# Side-chain replacements in a minibinder against a NifB/NifX family protein

The starting design was a 67-residue minibinder with two helices joined by a loop. Its target was a NifB/NifX family molybdenum-iron cluster-binding protein from Thermococcus sp., of which the sequence below may be one domain.

Target sequence: MRVAVPSDEGFDGNAVPFEKAKSFAIAEVGPDGIKEIKVLKPEENMGDELKKEGVELVLAPEVSKEITLRLARMGITVLTGFSGKVKDVMMTALKSTVRDSLKAGLTMAKIGKKMVDRRF

Starting design: SDVEILIKFLKMFARKIKMYAMMVRQAREEGDEELLEDSRDTARENMRAYRQLLKLTIEVIEEELAQ

Modelled complex:
């Protein structure tokens, strides 16, 4: 899953409100961790640029309602309340949204096996 | 429409929350304290995201009804 964080200095900076970003840090977040993909400059049509990069999720301290809805129309989910260092924000996302999906998949398979075994 | 898109996202998060509720029940039944705490933390974070999205969805619906 590709995640974007609006930032004041790429991956080495802090997460900032979407409208105040000096850059957008884009990473691939998956079961094997976080892979830094690229840093984009702000553009007027930023939603289109994020979609071109396959971004599915934006994590930021704040994003306006207008921009949130615009990104939603492009299939991009926005979650707010993510402040601090970009790398810490991405690690929190891995632990809470992406890694948990993988972990939950493994647990559900285990539960399904138990239910089958009990019936036989 | 904006409402239809937001409801699709809400359904996605609702499925995740249901899955974590099953994980909490299983961890409690097995006495797996580590999985129990981890599953609770995960459920809380996904419920936070769900509440944020629900609040936005309600606001959009209210704006459409006021037109």
């Amino acid at each position: 899953m590709r995640v974007a964080v609006p930032s004041d200095e790429g991956f080495d900076g802090n997460a900032v409100p979407f409208e105040k970003a000096k850059s957008f840090a884009i990473a691939e977040v998956g079961p094997d961790g976080i892979k830094e993909i690229k840093v984009l400059k702000p553009e007027e049509n930023m939603g289109d640029e994020l979609k071109k990069e396959g971004v599915e999720l934006v994590l930021a301290p704040e994003v306006s309602k207008e921009i949130t809805l615009r990104l939603a129309r492009m299939g991009i989910t926005v979650l707010t309340g993510f402040s601090g260092k970009v790398k810490d924000v991405m690690m929190t996302a891995l632990k809470s949204t992406v890694r948990d999906s993988l972990k939950a998949g493994l647990t559900m398979a285990k539960i399904g096996k138990k239910m089958v075994d009990r019936r036989f | 429409s904006d409402v239809e898109i937001l409801i699709k996202f809400l359904k996605m998060f609702a499925r995740k929350i249901k899955m974590y509720a099953m994980m909490v029940r299983q961890a409690r039944e097995e006495g797996d304290e580590e999985l129990l705490e981890d599953s609770r933390d995960t459920a809380r974070e996904n419920m936070r995201a769900y509440r944020q999205l629900l609040k936005l969805t309600i606001e959009v619906i209210e704006e459409e009804l006021a037109q």

Every structure described here, and every gain, loss or tie in binding, was computed rather than measured.

The binder's first helix ran from the target's Leu69, Ala72 and Arg73, past Thr77, to Ala104 and Met108. Its second helix returned over the target's Ser96, crossed the strand bearing Leu79 and Thr80, and ended beside Lys65. Each step made one replacement in the best design so far.

## The charged contacts near the binder's termini

The first step, Asp2→Glu, lengthened a binder side chain that formed a salt bridge with the target's Arg73. When it was introduced, the predicted verdict for binding was impairment. The variant could not be placed reliably on the target, so the cause was uncertain, but preserving the charge was evidently not enough. Asp2 stayed.

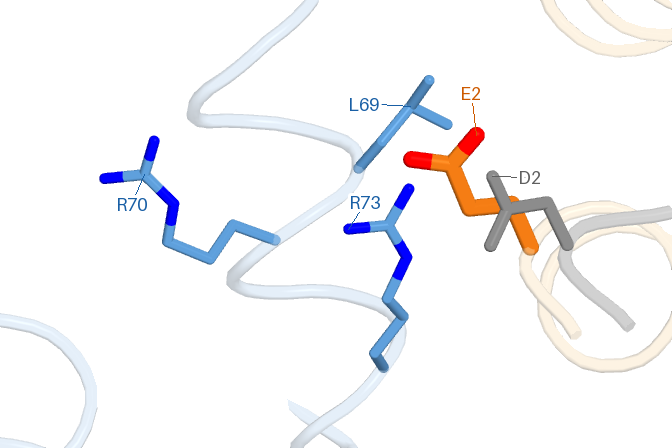
Asp2→Glu laid onto the earlier pose, with the old side chain in gray, the new one in orange, and the target's Leu69, Arg70 and Arg73 in blue. Dashes in these pictures mark polar contacts in a single prediction; the text goes by what most predictions agree on, which may be fewer bonds.

Glu59→His replaced a second-helix residue that only grazed the target's Lys65. As a variant of the starting design, it was predicted to be a weaker binder and was dropped. No dependable pose emerged. One possibility is that the glutamate had attracted the lysine even without close contact, which a largely neutral histidine would do poorly.

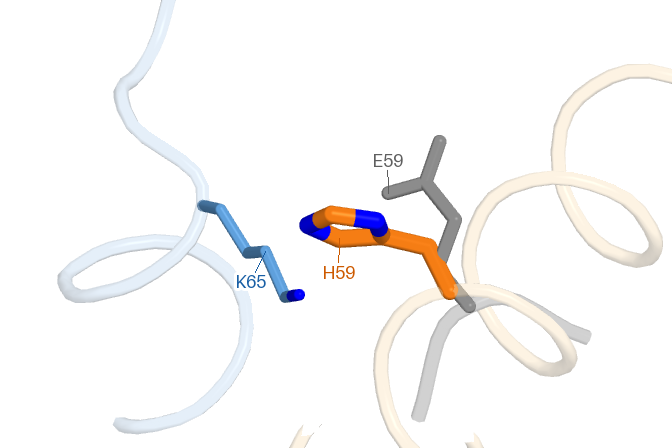
Glu59→His laid onto the earlier pose, beside the target's Lys65.

## Around the target loop from Thr97 to Asp100

Tyr20→Lys put a flexible, positive side chain on the first helix, where the tyrosine had made marginal contact with the target's Asp100. Once it was in the sequence, computed affinity was lower, and Tyr20 was retained. Lysine might have paired with the aspartate, but the binding geometry was too uncertain to show such a pair or explain the loss.

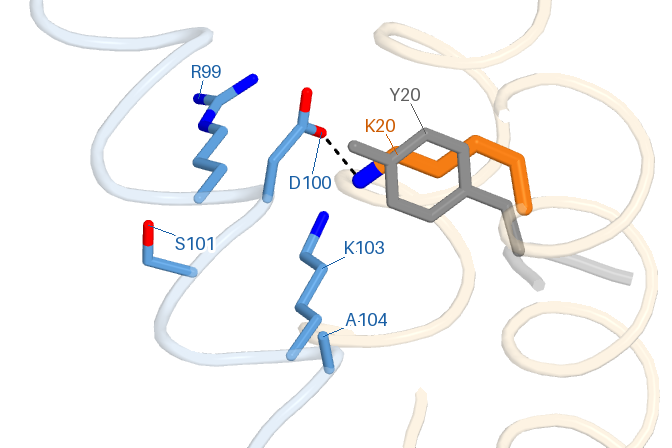
Tyr20→Lys near the target's Arg99, Asp100, Lys103 and Ala104.

One helical turn away, Lys16→Asn shortened and neutralized a residue that brushed the target's Thr97. The modelled strength of the interaction was essentially undisturbed by this replacement. The variant lacked a trustworthy pose, so the tie said little about the local chemistry, and the starting design remained in place.

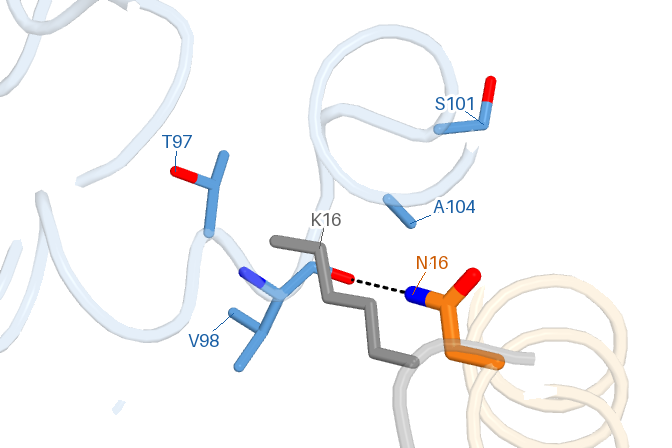
Lys16→Asn with the target's Thr97, Val98, Ser101 and Ala104.

On the second helix, Asp38→Glu extended an acidic residue that had scarcely reached the target's Lys103. For this replacement, the model expected binding to rise, and the variant became the best design so far.

Glu38 rested against the target's Arg99 and made a backbone hydrogen bond with it. Elsewhere, the binder's Glu29 and Glu30 gained salt bridges to the target's Lys114 and Lys110, respectively. Binder Leu35 met target Lys103, while binder Leu56 lost touch with target Leu69. The benefit may therefore have come from a wider settling of the interface as much as from the longer side chain.

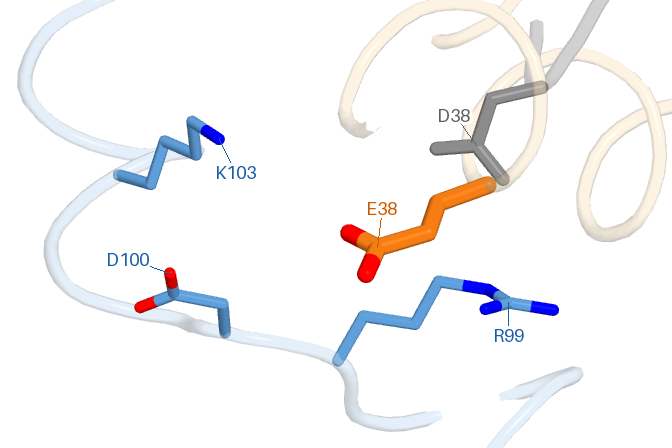
Asp38→Glu beside the target's Arg99, Asp100 and Lys103.

## Target lysines at opposite ends of the interface

Glu30→Val placed a small hydrophobic residue where the glutamate had lain against the target's Lys110 and formed a salt bridge with it. With valine introduced, the computed verdict was impaired binding, so Glu30 stayed.

The binder shifted, and Val30 contacted the target's Lys114, with a backbone hydrogen bond. New contacts appeared, including a salt bridge from binder Lys16 to target Asp100. However, the binder's Met19, Gln26 and Glu29 lost their respective contacts with the target's Met108, Thr107 and Lys114. Glu30 had probably helped hold the first helix in register along this lysine-rich target helix.

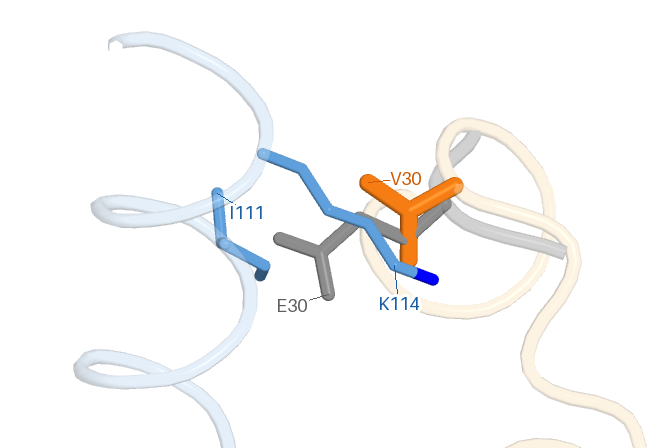
Glu30→Val near the target's Ile111 and Lys114, with the old binder laid onto the new pose.

At the other end, Glu63→Leu exchanged the salt-bridge partner of the target's Lys65 for a nonpolar residue of similar size. Compared with the best design so far, this variant was a far weaker binder in the prediction and was discarded. Its position on the target could not be established. A likely cause was the loss of the charge pair, for which leucine offered no substitute.

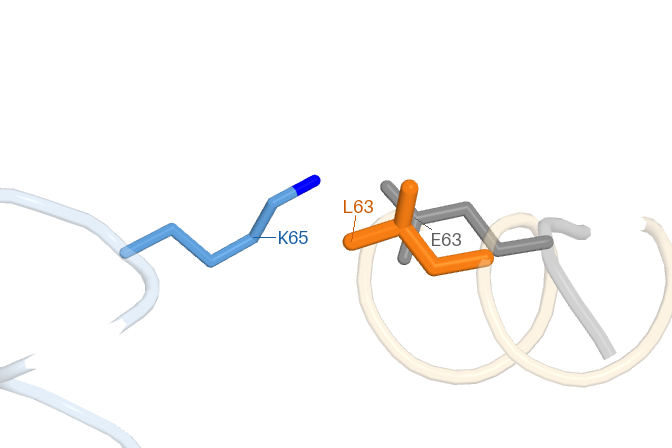
Glu63→Leu laid onto the earlier pose, next to the target's Lys65.

## The early turns and middle of the second helix

Thr42→Ala trimmed a residue that hydrogen-bonded to the backbone of the target's Lys95 and leaned on its Ser96. Once alanine was in the sequence, predicted affinity was higher, and Ala42 was carried forward with Glu38.

The binder's own backbone now hydrogen-bonded to that of Lys95, and Ala42 fitted against the target's Ser96 and Thr97. The binder's Tyr20 and Glu45 gained contacts with the target's Val98 and Lys95, respectively, although binder Met23 left target Thr107. Alanine is small and favors helices, so it plausibly let the two backbones fit together more closely.

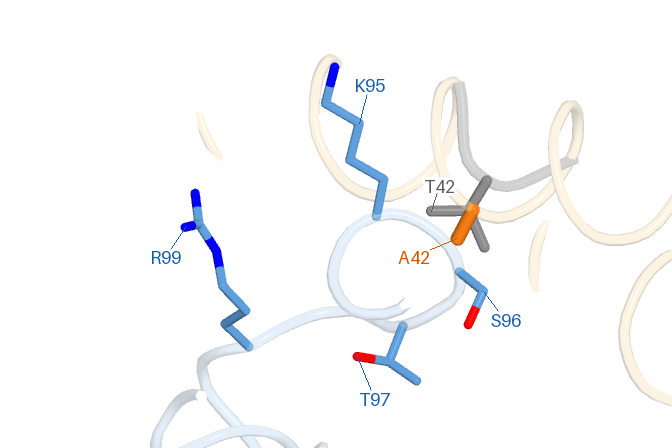
Thr42→Ala with the target's Lys95, Ser96, Thr97 and Arg99.

Leu35→Gln brought a polar amide to a position nestled among the target's Val98, Lys103 and Thr107. The replacement left the computed interaction about as strong as before and was not kept. Gln35 only skimmed those residues, but binder Tyr20 gained a hydrogen bond to target Thr97, and binder Met23 regained target Thr107. These gains may have offset the looser local packing.

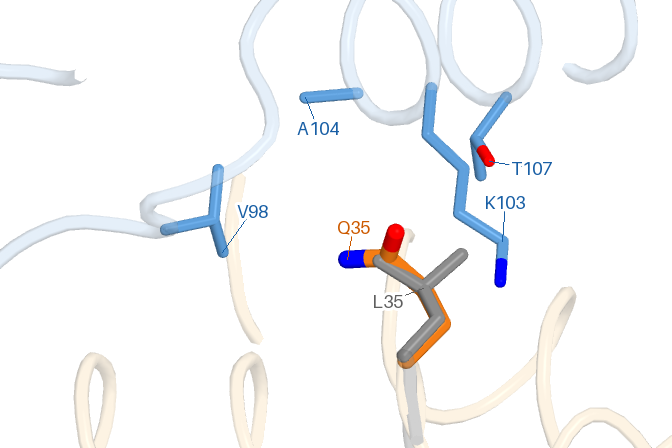
Leu35→Gln among the target's Val98, Lys103, Ala104 and Thr107.

Asp41→Asn removed the charge from a residue at the fringe of the target's Lys95. Here the model expected binding to hold. Asparagine made the same faint contact, suggesting that this charge contributed little, and Asp41 remained.

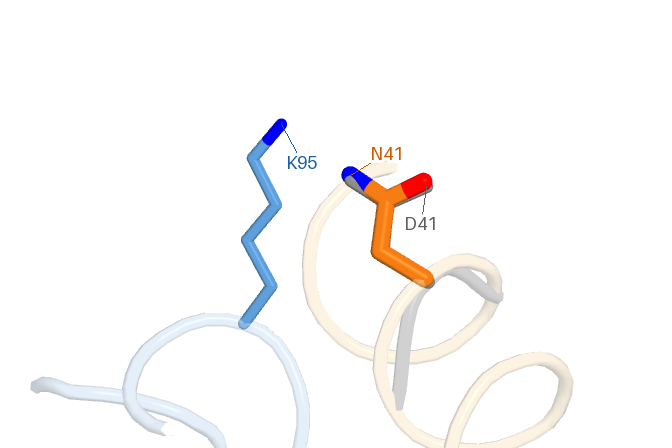
Asp41→Asn beside the target's Lys95.

Asn46→His substituted a ring for an amide that hydrogen-bonded to the backbone of the target's Ser96. When histidine was introduced, the prediction was one of impaired binding, and Asn46 stayed.

His46 kept the hydrogen bond and added packing against Ser96. However, the binder's Ala42 lost both its backbone bond to target Lys95 and its contact with target Thr97, and binder Phe9 parted from target Ile76. The bulkier ring seemed to have spoiled the close fit one turn away.

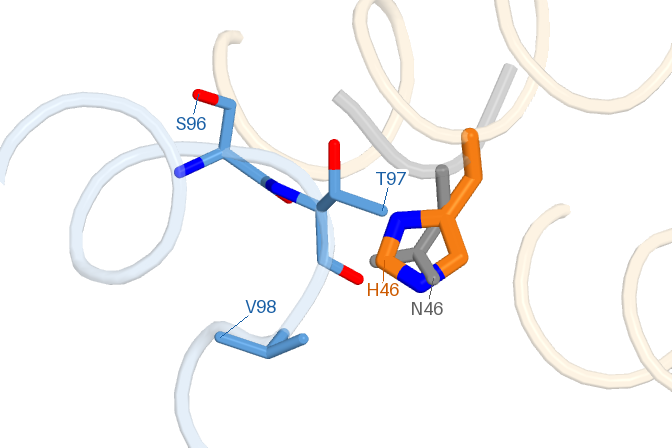
Asn46→His with the target's Ser96, Thr97 and Val98.

Glu45→Phe put an aromatic ring in place of an acid that lay against the target's Lys95 and Ser96. As a variant of the best design so far, it was predicted to be a stronger binder, and Phe45 joined Glu38 and Ala42.

The ring reached the target's Leu79, Phe82 and Thr92 while still touching Ser96. This largely nonpolar patch probably suited phenylalanine better than a carboxylate, which is costly to remove from water. Among other adjustments, the binder's Leu6 and Leu56 gained contact with target Leu69, while binder Phe9 lost target Ile76 and Thr77.

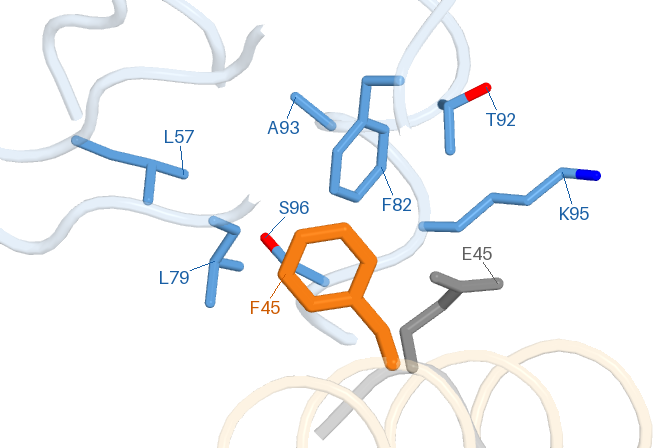
Glu45→Phe amid the target's Leu79, Phe82, Thr92, Lys95 and Ser96.

## The target helix around Ile111

Gln26→Arg lengthened a first-helix residue that rested on the target's Thr107 and Ile111 and hydrogen-bonded to its Lys114. With arginine in the sequence, expected affinity was about unchanged, and Gln26 was retained.

Arg26 kept that packing and also reached target Lys110, but the hydrogen bond disappeared, as did the salt bridge from binder Glu29 to Lys114. New contacts from binder Tyr20 to target Thr97 and from binder Glu38 to target Val98 may have compensated.

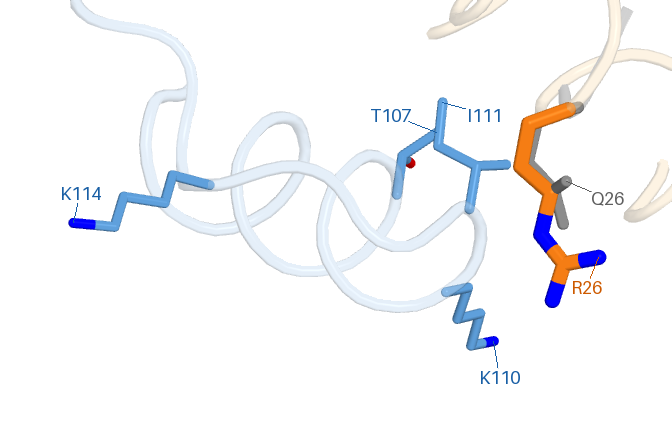
Gln26→Arg along the target's Thr107, Lys110, Ile111 and Lys114.

## From the target's Thr80 strand to its Lys65 helix

Gln52→Leu replaced a residue that touched the target's Leu79 and Thr80 and hydrogen-bonded to both the backbone and side chain of Thr80. This left the predicted strength of the interaction largely undisturbed, and Gln52 stayed. Leu52 contacted only Leu79. The hydrogen bonds may have offered little net benefit, since polar groups must give up bonds to water to form them.

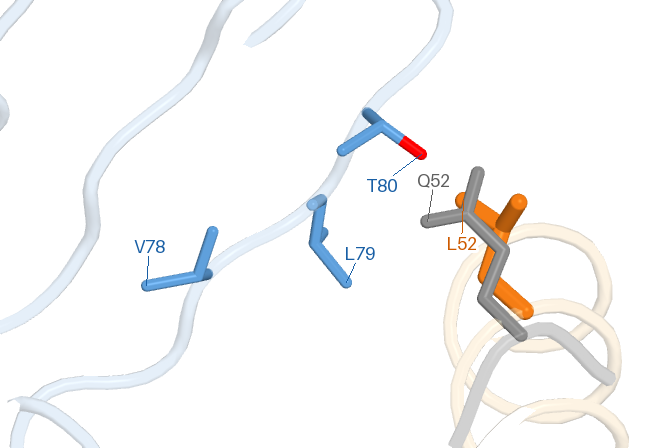
Gln52→Leu over the target's Val78, Leu79 and Thr80.

Leu56→Trp greatly enlarged a side chain seated against the target's Lys65 and Leu69. For this replacement, the model expected binding to fall steeply, and Leu56 was kept. Trp56 touched Lys65 but no longer Leu69. The broad, rigid ring may have fitted poorly against this helix, though the contacts alone did not explain so large a drop.

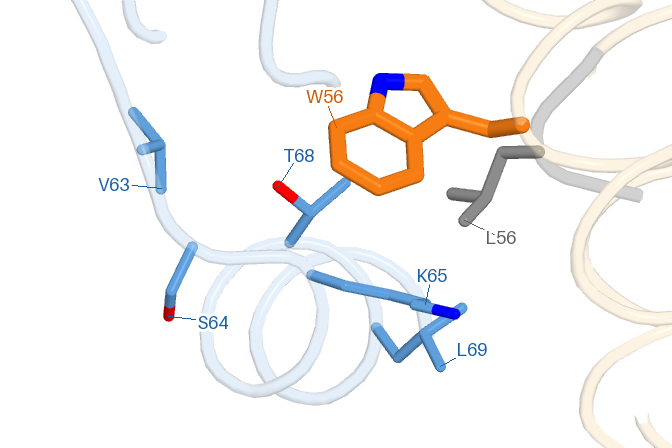
Leu56→Trp near the target's Ser64, Lys65, Thr68 and Leu69.

## The target stretch from Lys95 to Asp100

Ala42→Thr restored the starting residue, now alongside Phe45. The alanine had contacted the target's Thr97 and shared a backbone-to-backbone hydrogen bond with its Lys95. With threonine reintroduced, the computed verdict was impairment, so Ala42 stayed.

Thr42 touched both residues and hydrogen-bonded to the Lys95 backbone, but the direct bond between backbones was gone, and binder Leu35 lost target Val98. This agreed with the earlier comparison and supported the idea that a small residue fitted better here.

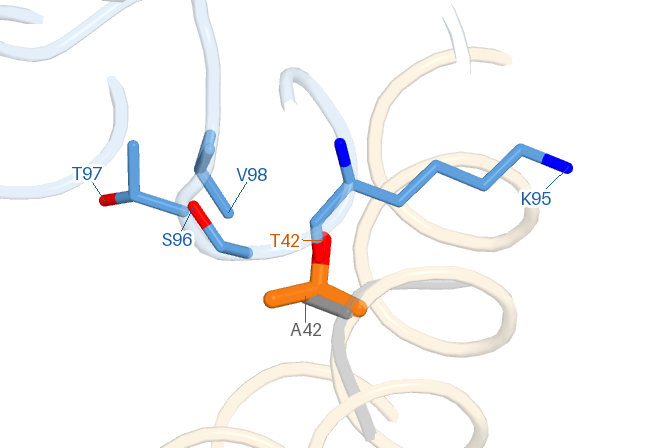
Ala42→Thr with the target's Lys95, Ser96, Thr97 and Val98.

Glu38→Asp also restored a starting residue, at a position now only in glancing contact with the target's Val98, Arg99 and Asp100. Once aspartate was back, predicted affinity was essentially unchanged, and Glu38 remained. Asp38 lay against Val98. The earlier advantage of glutamate apparently depended on its surroundings and had faded with Ala42 and Phe45 present.

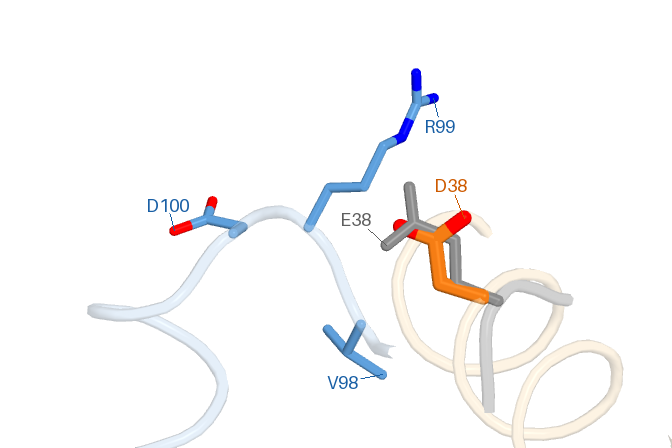
Glu38→Asp beside the target's Val98, Arg99 and Asp100.

## Beside the target's Leu69

Val60→Glu introduced a charge at a binder position that rested on the target's Leu69. The modelled interaction was neither clearly reinforced nor undermined, and Val60 was retained. Glu60 preserved that contact and added a salt bridge to target Lys65. The lysine already had a partner in the binder's Glu63, so another acid may have had little to add.

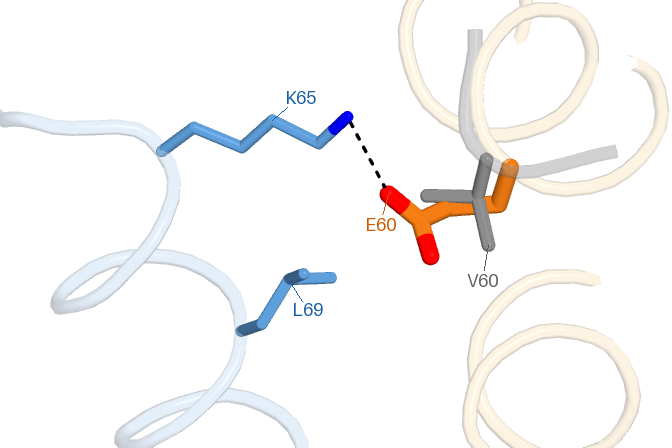
Val60→Glu next to the target's Lys65 and Leu69.

## The interface as a whole

The best design overall carried Asp38→Glu, Thr42→Ala and Glu45→Phe. It was predicted to bind far better than the start, and its interface was modelled with confidence.

Final design: SDVEILIKFLKMFARKIKMYAMMVRQAREEGDEELLEESRDAARFNMRAYRQLLKLTIEVIEEELAQ

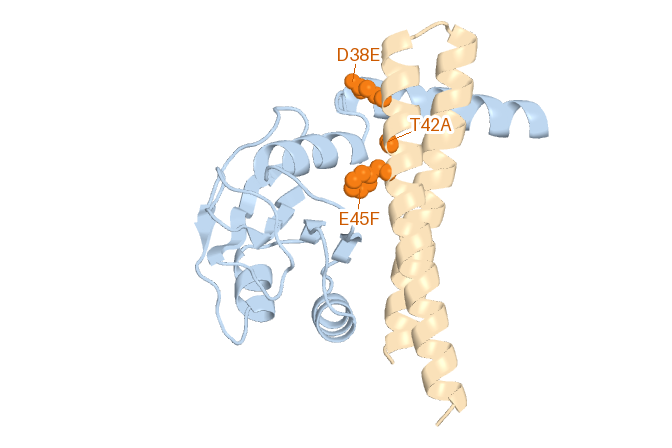
The final complex, with the target in pale blue, the binder in pale orange, and the side chains that differ from the start as orange spheres.

At the center of the interface, the predictions favored an aromatic residue at binder position 45, covering the target's Leu79, Phe82 and Thr92. Beside it, they preferred a small alanine at 42 and a compact, hydrogen-bonding asparagine at 46, facing the target's Lys95 to Thr97. A moderately sized hydrophobic residue at 56 suited the target's Lys65 and Leu69, and tyrosine was preferred to lysine at 20, near target Val98.

Around the edges, they favored acids facing the target's basic residues: Asp2 at Arg73, Glu30 at Lys110, and especially Glu63 at Lys65, with Glu59 nearby. Binder positions 26, 35, 41, 52 and 60 tolerated the alternatives tried, as did 38 in the final background and, less certainly, 16. The changes to avoid, according to the predictions, were removing those edge charges, lengthening Asp2, and adding bulk at 42, 46 or, most of all, 56.